# Reading a Binder Interface One Substitution at a Time

The surface in question is a helix flanked by a loop. Along the helix, the target shows two greasy residues, Ile83 and Ile87, among polar and charged ones: Arg79, Glu80, Gln86, Arg90 and Arg91. The loop adds Pro68, Cys69, Ile70, Val71, Gln74 and Ser77. They belong to a DinB-like domain-containing protein from Bacteria.

Target sequence: MSDLAGLLRRLEDAKGELLSSLDGLGPEEFGWQRDSRSIRRAVEETVDRFNLYFSRYLARALGLPPPPCIVPAQLGSAREAAIAVQIAHRRLGNLLHDLRPEDLSRTVTIEGEGTVGLAALLERAVEQYRRCRDEVLTLRRAREEASGSP

The binder is a 65-residue minibinder that covers this surface with two elements. Its second strand (around residues 16 to 22) runs beside the target's Arg79 and Glu80, while its first helix (around 33 to 48) lies over Ile83, Ile87 and the arginines.

Starting design: MLKYTVTFYDEDGEVLNKVSFLFLPSNPDLEAGSKSNIDDALDIFKENNPDTDYTAEITVEEVDS

Backbone model:
């Protein structure tokens, strides 16, 4: 069982890890595709997951108003992606500002997933950042190998 | 659908960064939601660039889809 402070710290760390993985990316690297995957797509999916899934279901679990309706992200560059990640994280963070340890037992029903606990939502958010970071690093290495190794 | 873009320029008018938000039109609450996203973008850029002289421009355009 993760405590609240530890979960929040891991969430901040995971965001920072993703942002660091985007440092120094040029436009060709950001959009480079292998098997229909790109850094752009990985980060777009992550931003969308935070805005359309984590923030909305967290708000519902807490009995808070849903965040404003937005559409899926379209990211033009790594610099834009970094800002979009920070905005999505800040919007989630606004919901977490007054979170108490006892709130970790709150739940929400999600279609197709059943009842999900608030702690589990936060764990999934941490994992989402880390999977995205891992894919970014994998694609950076793959492009370097494809273009830098004859 | 509406596209809001915040563009950040340096002293020479060169683009430092930009970020866009796509919104499905709803009743009057759209303006409040768009302002929140714009405020977040402005705050985050300032936090990331505390010693940079810049200007910001907000534009809105109607887009298909």
């Amino acid at each position: 069982m993760s405590d609240l402070a530890g979960l929040l710290r891991r969430l901040e760390d995971a965001k920072g890890e993703l942002l660091s993985s985007l440092d120094g990316l040029g436009p060709e690297e950001f959009g480079w595709q292998r098997d229909s995957r790109s850094i752009r797509r990985a980060v777009e999916e992550t931003v969308d997951r935070f805005n359309l899934y984590f923030s909305r279901y967290l708000a519902r679990a807490l009995g808070l108003p849903p965040p404003p309706c937005i559409v899926p992200a379209q990211l033009g560059s790594a610099r834009e992606a970094a800002i979009a990640v920070q905005i999505a994280h800040r919007r989630l963070g606004n919901l977490l500002h007054d979170l108490r340890p006892e709130d970790l037992s709150r739940t929400v029903t999600i279609e197709g997933e059943g009842t999900v606990g608030l702690a589990a939502l936060l764990e999934r958010a941490v994992e989402q950042y880390r999977r995205c970071r891992d894919e970014v690093l994998t694609l950076r290495r793959a492009r370097e190998e494809a273009s830098g190794s004859p | 659908m509406l596209k809001y873009t915040v563009t950040f320029y340096d002293e020479d008018g060169e683009v430092l960064n930009k970020v866009s938000f796509l919104f499905l039109p709803s009743n009057p609450d759209l303006e409040a939601g768009s302002k929140s996203n714009i405020d977040d973008a402005l705050d985050i850029f300032k936090e990331n660039n505390p010693d940079t002289d810049y200007t910001a421009e907000i534009t809105v355009e109607e887009v298909d889809s």

Computer models built every complex described here, and scoring those models gave the predicted effects on binding; nothing was measured in a laboratory. Each mutant is compared with the reference, meaning the best design so far.

## A41V

What happens when a small helix residue gains some bulk? Ala41 sits on the binder's first helix and only grazes the target's Ile87.

Prediction: the mutant outperforms the reference in silico and becomes the new reference. Val41 now packs against Ile87, although the binder's Phe21 gives up its own contact there and Asp40 no longer packs on Arg90. A likely reason is that valine offers more nonpolar surface to a nonpolar neighbor.

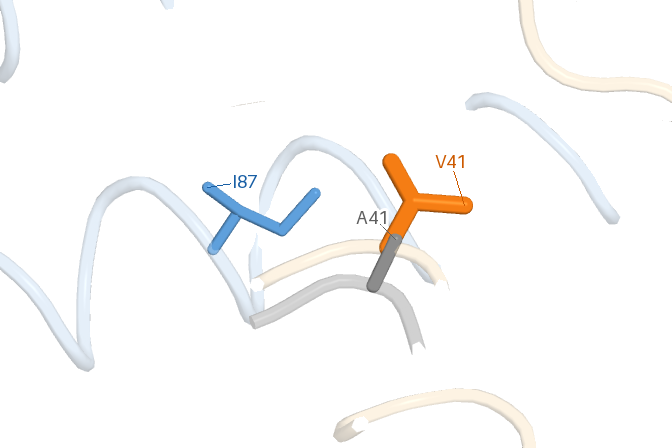
Close-up of A41V beside the target's Ile87, with the old side chain in gray, the new one in orange and the target in blue. The close-ups each come from a single predicted structure, whose polar contacts are dashed; the text goes by what most predictions agree on, which may be fewer bonds.

## S20N

Can the strand take a larger polar residue? Ser20 sits mid-strand, and its backbone hydrogen-bonds to the target's Glu80.

Prediction: the mutant falls far behind, and the reference stays. The model finds no placement it can trust, so Asn20 has no contacts worth reading. Both residues are polar, so asparagine's extra size is the likelier problem.

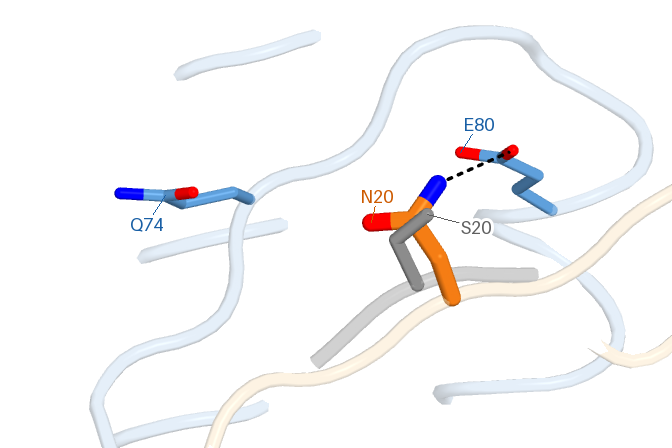
Close-up of S20N near the target's Gln74 and Glu80.

## D43R

What if a charge on the helix is reversed? Asp43 forms a salt bridge with the target's Arg90 and packs against it.

Prediction: this one underperforms in silico by a wide margin, leaving the reference unchanged. The modelled complex is too uncertain to show what Arg43 does. Like charges repel, so placing an arginine opposite Arg90 probably costs the binder an attraction and adds a repulsion.

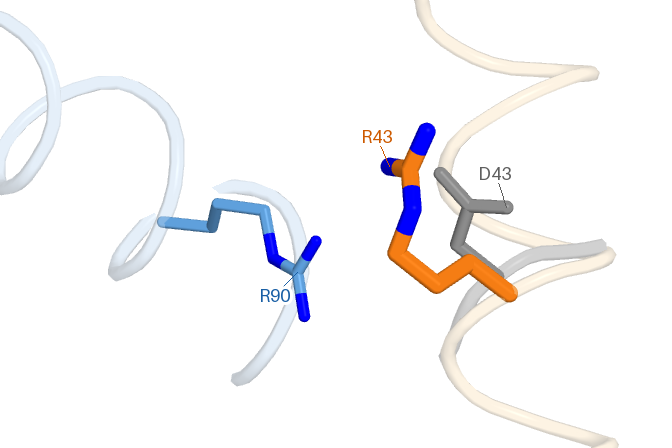
Close-up of D43R near the target's Arg90.

## V19N

Does the strand need a greasy side chain at position 19? Val19 packs on the target's Glu80 and Ile83.

Prediction: the mutant comes out far behind, so the reference is kept. No reliable pose emerges for Asn19. The likely reason is polarity, since asparagine is a poorer partner than valine for Ile83.

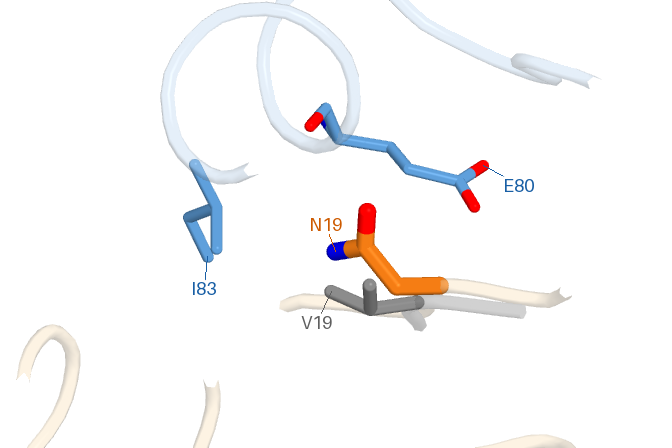
Close-up of V19N, laid onto the earlier design's pose, near the target's Glu80 and Ile83.

## L16E and K18N

How does the strand respond to two substitutions at once? The backbone of Leu16 hydrogen-bonds to the target's Arg79, and Lys18 just brushes Glu80.

Prediction: the double mutant underperforms the reference heavily in silico and is not carried forward. Neither new residue can be placed with confidence. The pair makes the strand more negative, but the result cannot say which substitution does the harm, or whether both do.

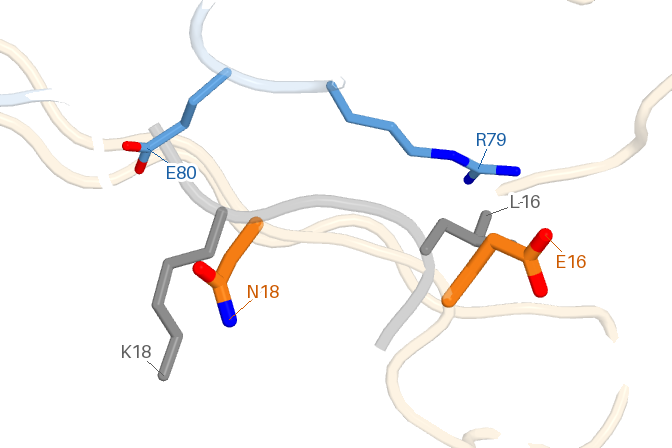
Close-up of L16E and K18N near the target's Arg79 and Glu80.

## G33D

What does a side chain add where there was none? Gly33, near the start of the binder's first helix, lies at the edge of the target's Pro68 and Arg91 with only slight contact.

Prediction: the mutant comes out far ahead and becomes the new reference. Asp33 packs on Pro68, and the binder's Met1 picks up Val71, while Leu30 lets go of Cys69. These modest exchanges don't fully explain so large a gain. A negative charge in the neighborhood of Arg91 may help, though no salt bridge is seen.

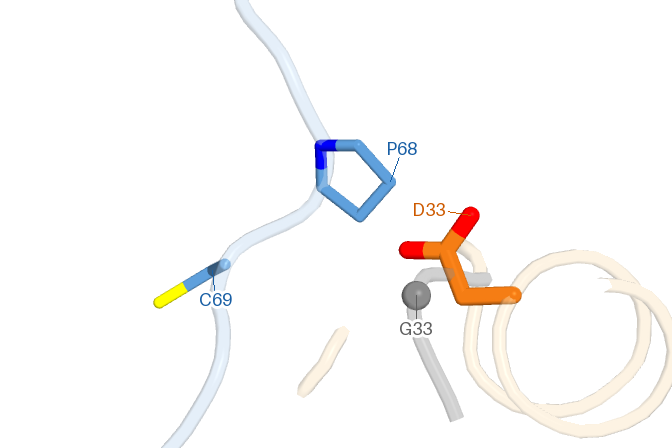
Close-up of G33D near the target's Pro68 and Cys69.

## N37P

Can the helix accept a proline? Asn37 hydrogen-bonds to the target's Arg91.

Prediction: the mutant is far behind the reference, which stays in place. The complex is no longer modelled with confidence. Proline tends to disrupt helices and cannot replace asparagine's polar side chain, so either loss could contribute.

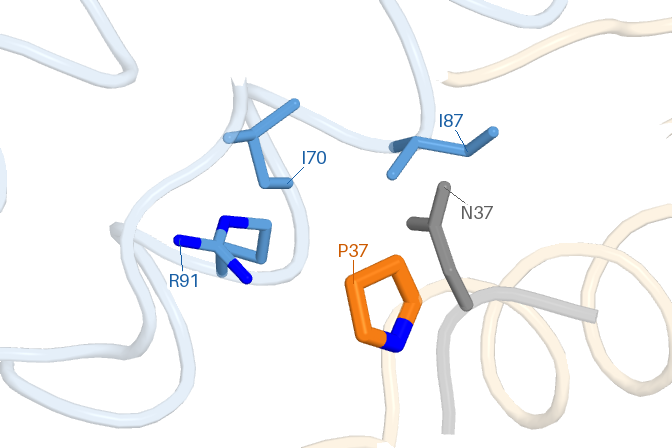
Close-up of N37P near the target's Ile70, Ile87 and Arg91.

## F45L

Is an aromatic ring needed at position 45, or will another greasy residue serve? Phe45, on the first helix, packs on the target's Ile83.

Prediction: the mutant comes out behind, and the reference holds. Leu45 still packs on Ile83, but the binder shifts. Ser20 gains a backbone-to-backbone hydrogen bond with Val71 and packs there, and Asn17 moves onto Ile83. In exchange, Asn17 loses both its packing on Arg79 and its hydrogen bond to that residue's backbone, and Met1 leaves Val71. Leucine's different size and shape probably fit less well here.

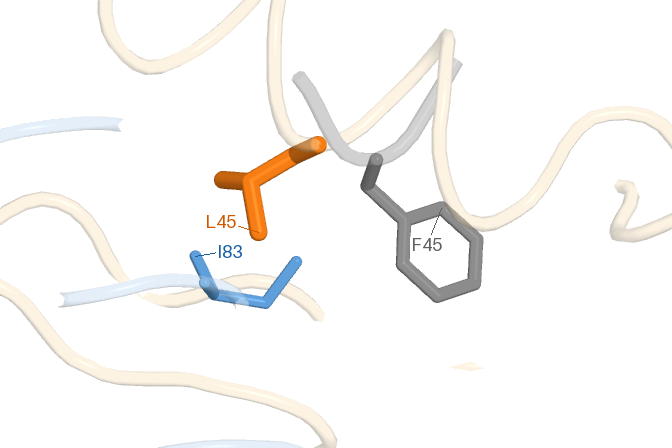
Close-up of F45L near the target's Ile83.

## N27I

Would a greasy residue find a partner on the loop side? Asn27 sits in a binder loop and makes only glancing contact with the target's Cys69.

Prediction: the mutant performs about level with the reference in silico, so the reference is retained. Ile27 touches Cys69 as lightly as asparagine did. With so little contact before or after, the side chain's polarity seems to matter little.

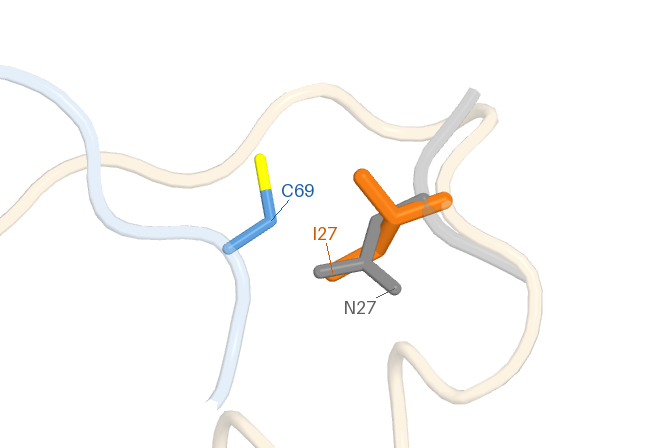
Close-up of N27I near the target's Cys69.

## I44Q

Can a polar side chain stand in at the middle of the helix? Ile44 packs on the target's Ile83 and Gln86.

Prediction: the mutant underperforms in silico, and the reference remains. The binder adopts a different pose, in which Gln44 has no lasting contact with the target. Glutamine is probably too polar to replace isoleucine's packing on Ile83.

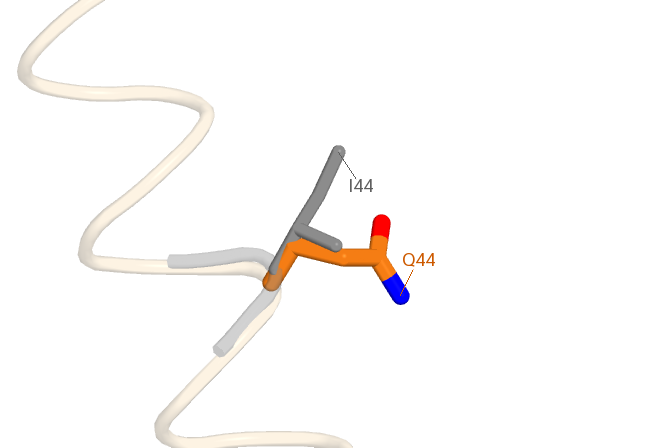
Close-up of I44Q, with the old binder laid onto the new pose and no target residue close enough to be drawn.

## I44F

If position 44 stays greasy, can it be larger? The same Ile44 contacts, with the target's Ile83 and Gln86, are at stake.

Prediction: the mutant lands far behind the reference, which is kept. No dependable pose is available for Phe44. Since phenylalanine is also nonpolar, its bulk is the more likely fault.

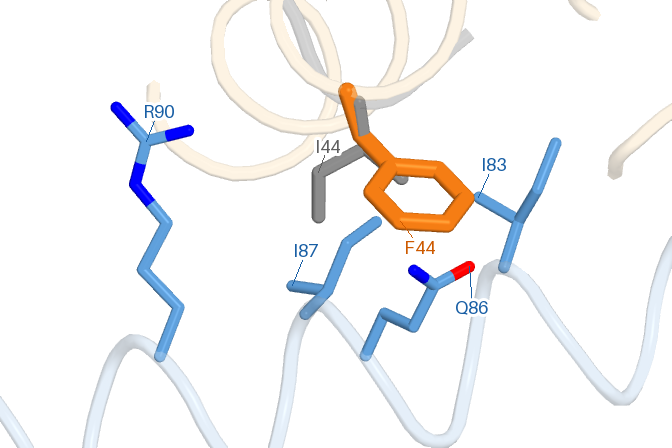
Close-up of I44F, laid onto the earlier design's pose, near the target's Ile83, Gln86, Ile87 and Arg90.

## N37W and S65N

What if position 37 takes a large aromatic residue while the chain's end also changes? Asn37 hydrogen-bonds to the target's Arg91; Ser65, in the closing loop, has no steady contact with the target.

Prediction: the double mutant comes out ahead, and both substitutions enter the new reference. Trp37 only skims Ile87 and Arg91, and Asn65 lightly meets Gln74. Meanwhile, the binder's Ser36 gains a hydrogen bond to Arg91, which may make up for the one lost at position 37. The two substitutions were not separated, so neither earns the credit alone.

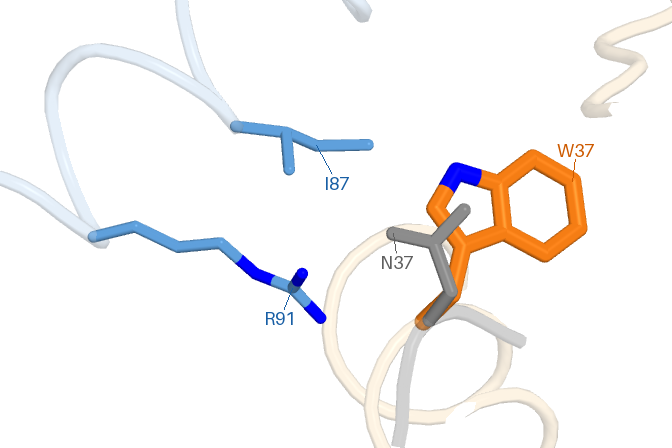
Close-up of N37W near the target's Ile87 and Arg91.

## L16Q and I44V

Can strand and helix both change modestly? Leu16 offers its backbone to the target's Arg79 through a hydrogen bond, and Ile44 now packs on Ile83, Gln86 and Ile87.

Prediction: the double mutant trails the reference by a wide margin, and neither substitution is kept. Gln16 keeps the backbone hydrogen bond. Val44 holds on to Gln86 and Ile87 but loses Ile83, and Asn17 drops its hydrogen bond to the backbone of Arg79, though Asp43 packs on Arg90. Valine's smaller size may explain the lost Ile83 contact, but the overall drop cannot be assigned to either substitution.

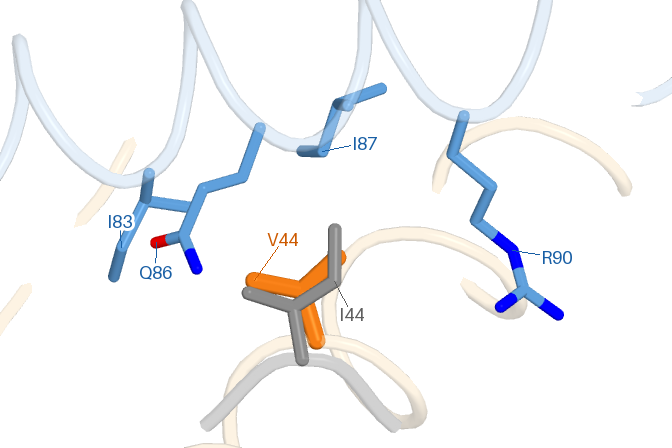
Close-up of I44V near the target's Ile83, Gln86, Ile87 and Arg90.

## K18L and N48K

What follows from removing a positive charge on the strand and adding one on the helix? Lys18 lightly touches the target's Glu80, and Asn48 hydrogen-bonds to Gln86.

Prediction: the double mutant underperforms badly in silico, and the reference stands. Neither Leu18 nor Lys48 has a pose firm enough to interpret. Losing the Asn48 hydrogen bond could hurt, but the paired result leaves the cause open.

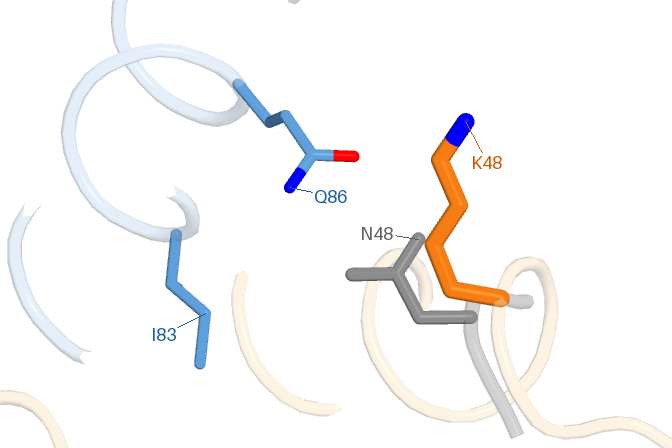
Close-up of N48K near the target's Ile83 and Gln86.

## E14D

Does shortening an acidic side chain away from the interface matter? Glu14 sits in a binder loop with no steady contact with the target.

Prediction: mutant and reference come out practically even, and the reference is unchanged. Asp14 makes no steady contact either. The charge is the same and the target is out of reach, which fits the lack of effect.

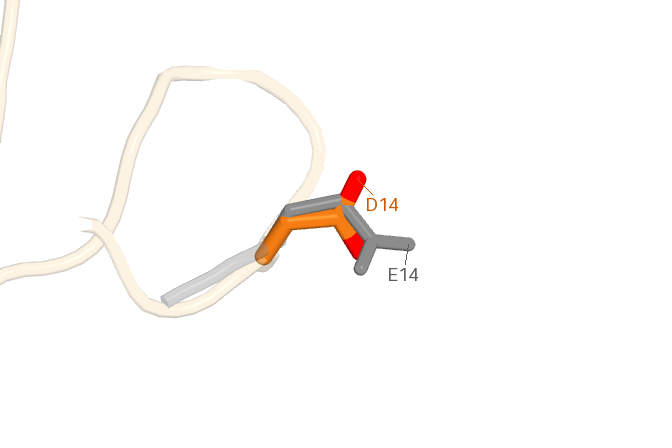
Close-up of E14D, where no target residue is close enough to be drawn.

## F21H

Can a more polar ring replace a greasy one on the strand? Phe21 packs on the target's Ile70.

Prediction: the mutant outperforms the reference in silico and replaces it. His21 touches Ile70 and Val71 only lightly, so the contacts don't explain the gain. They suggest only that close packing by phenylalanine is not essential here.

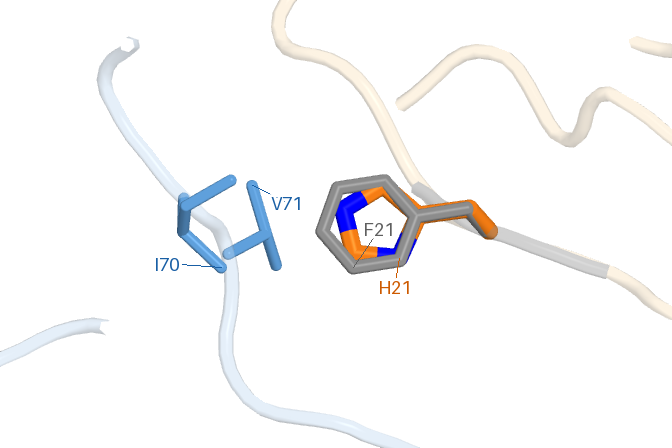
Close-up of F21H near the target's Ile70 and Val71.

## The final design

The best design overall is this last reference, which combines A41V, G33D, N37W, S65N and F21H. It comes out far ahead of the starting design in the prediction, with a confidently modelled interface.

Final design: MLKYTVTFYDEDGEVLNKVSHLFLPSNPDLEADSKSWIDDVLDIFKENNPDTDYTAEITVEEVDN

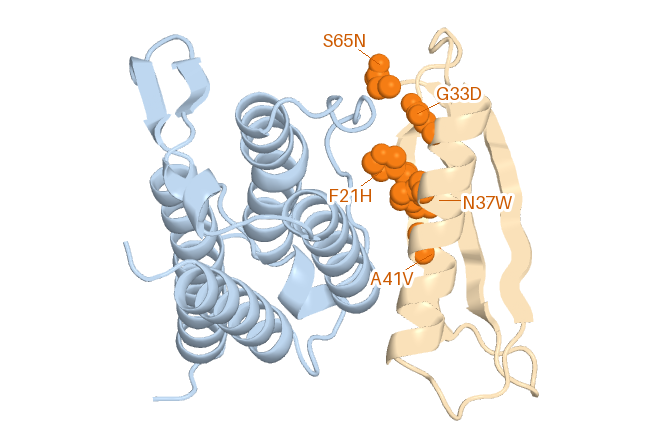
The whole final complex, with the target in pale blue, the binder in pale orange and the side chains that differ from the start as orange spheres.

## What this target wants from a binder

The predictions favor a nonpolar center on the binder's helix, facing the target's Ile83 and Ile87. Position 44 is the most closely tested: isoleucine is favored over both glutamine and phenylalanine, while valine was tried only alongside L16Q. Valine suits position 41 better than alanine, and phenylalanine suits position 45 better than leucine.

Around that center, the arginines call for acidic partners. In the final model, Asp40, Asp43 and Glu47 all form salt bridges with Arg90, and Asp40 also reaches Arg91. Only position 43 was tested, where a positive charge is strongly disfavored. Aspartate at position 33 is strongly favored over glycine, for reasons the contacts only partly show.

On the strand, the predictions favor valine at 19 and small serine at 20, with the backbone of residues 16 and 20 hydrogen-bonding to Arg79 and Glu80. Histidine is favored over phenylalanine at 21. Changes at 16, 18 and 48 fared badly, but always in pairs, so caution there is sensible rather than proven.

Position 37 should avoid proline; tryptophan is promising there, though it was tested only together with S65N. Positions 14 and 27, with little or no contact, look tolerant of the one substitution tried at each.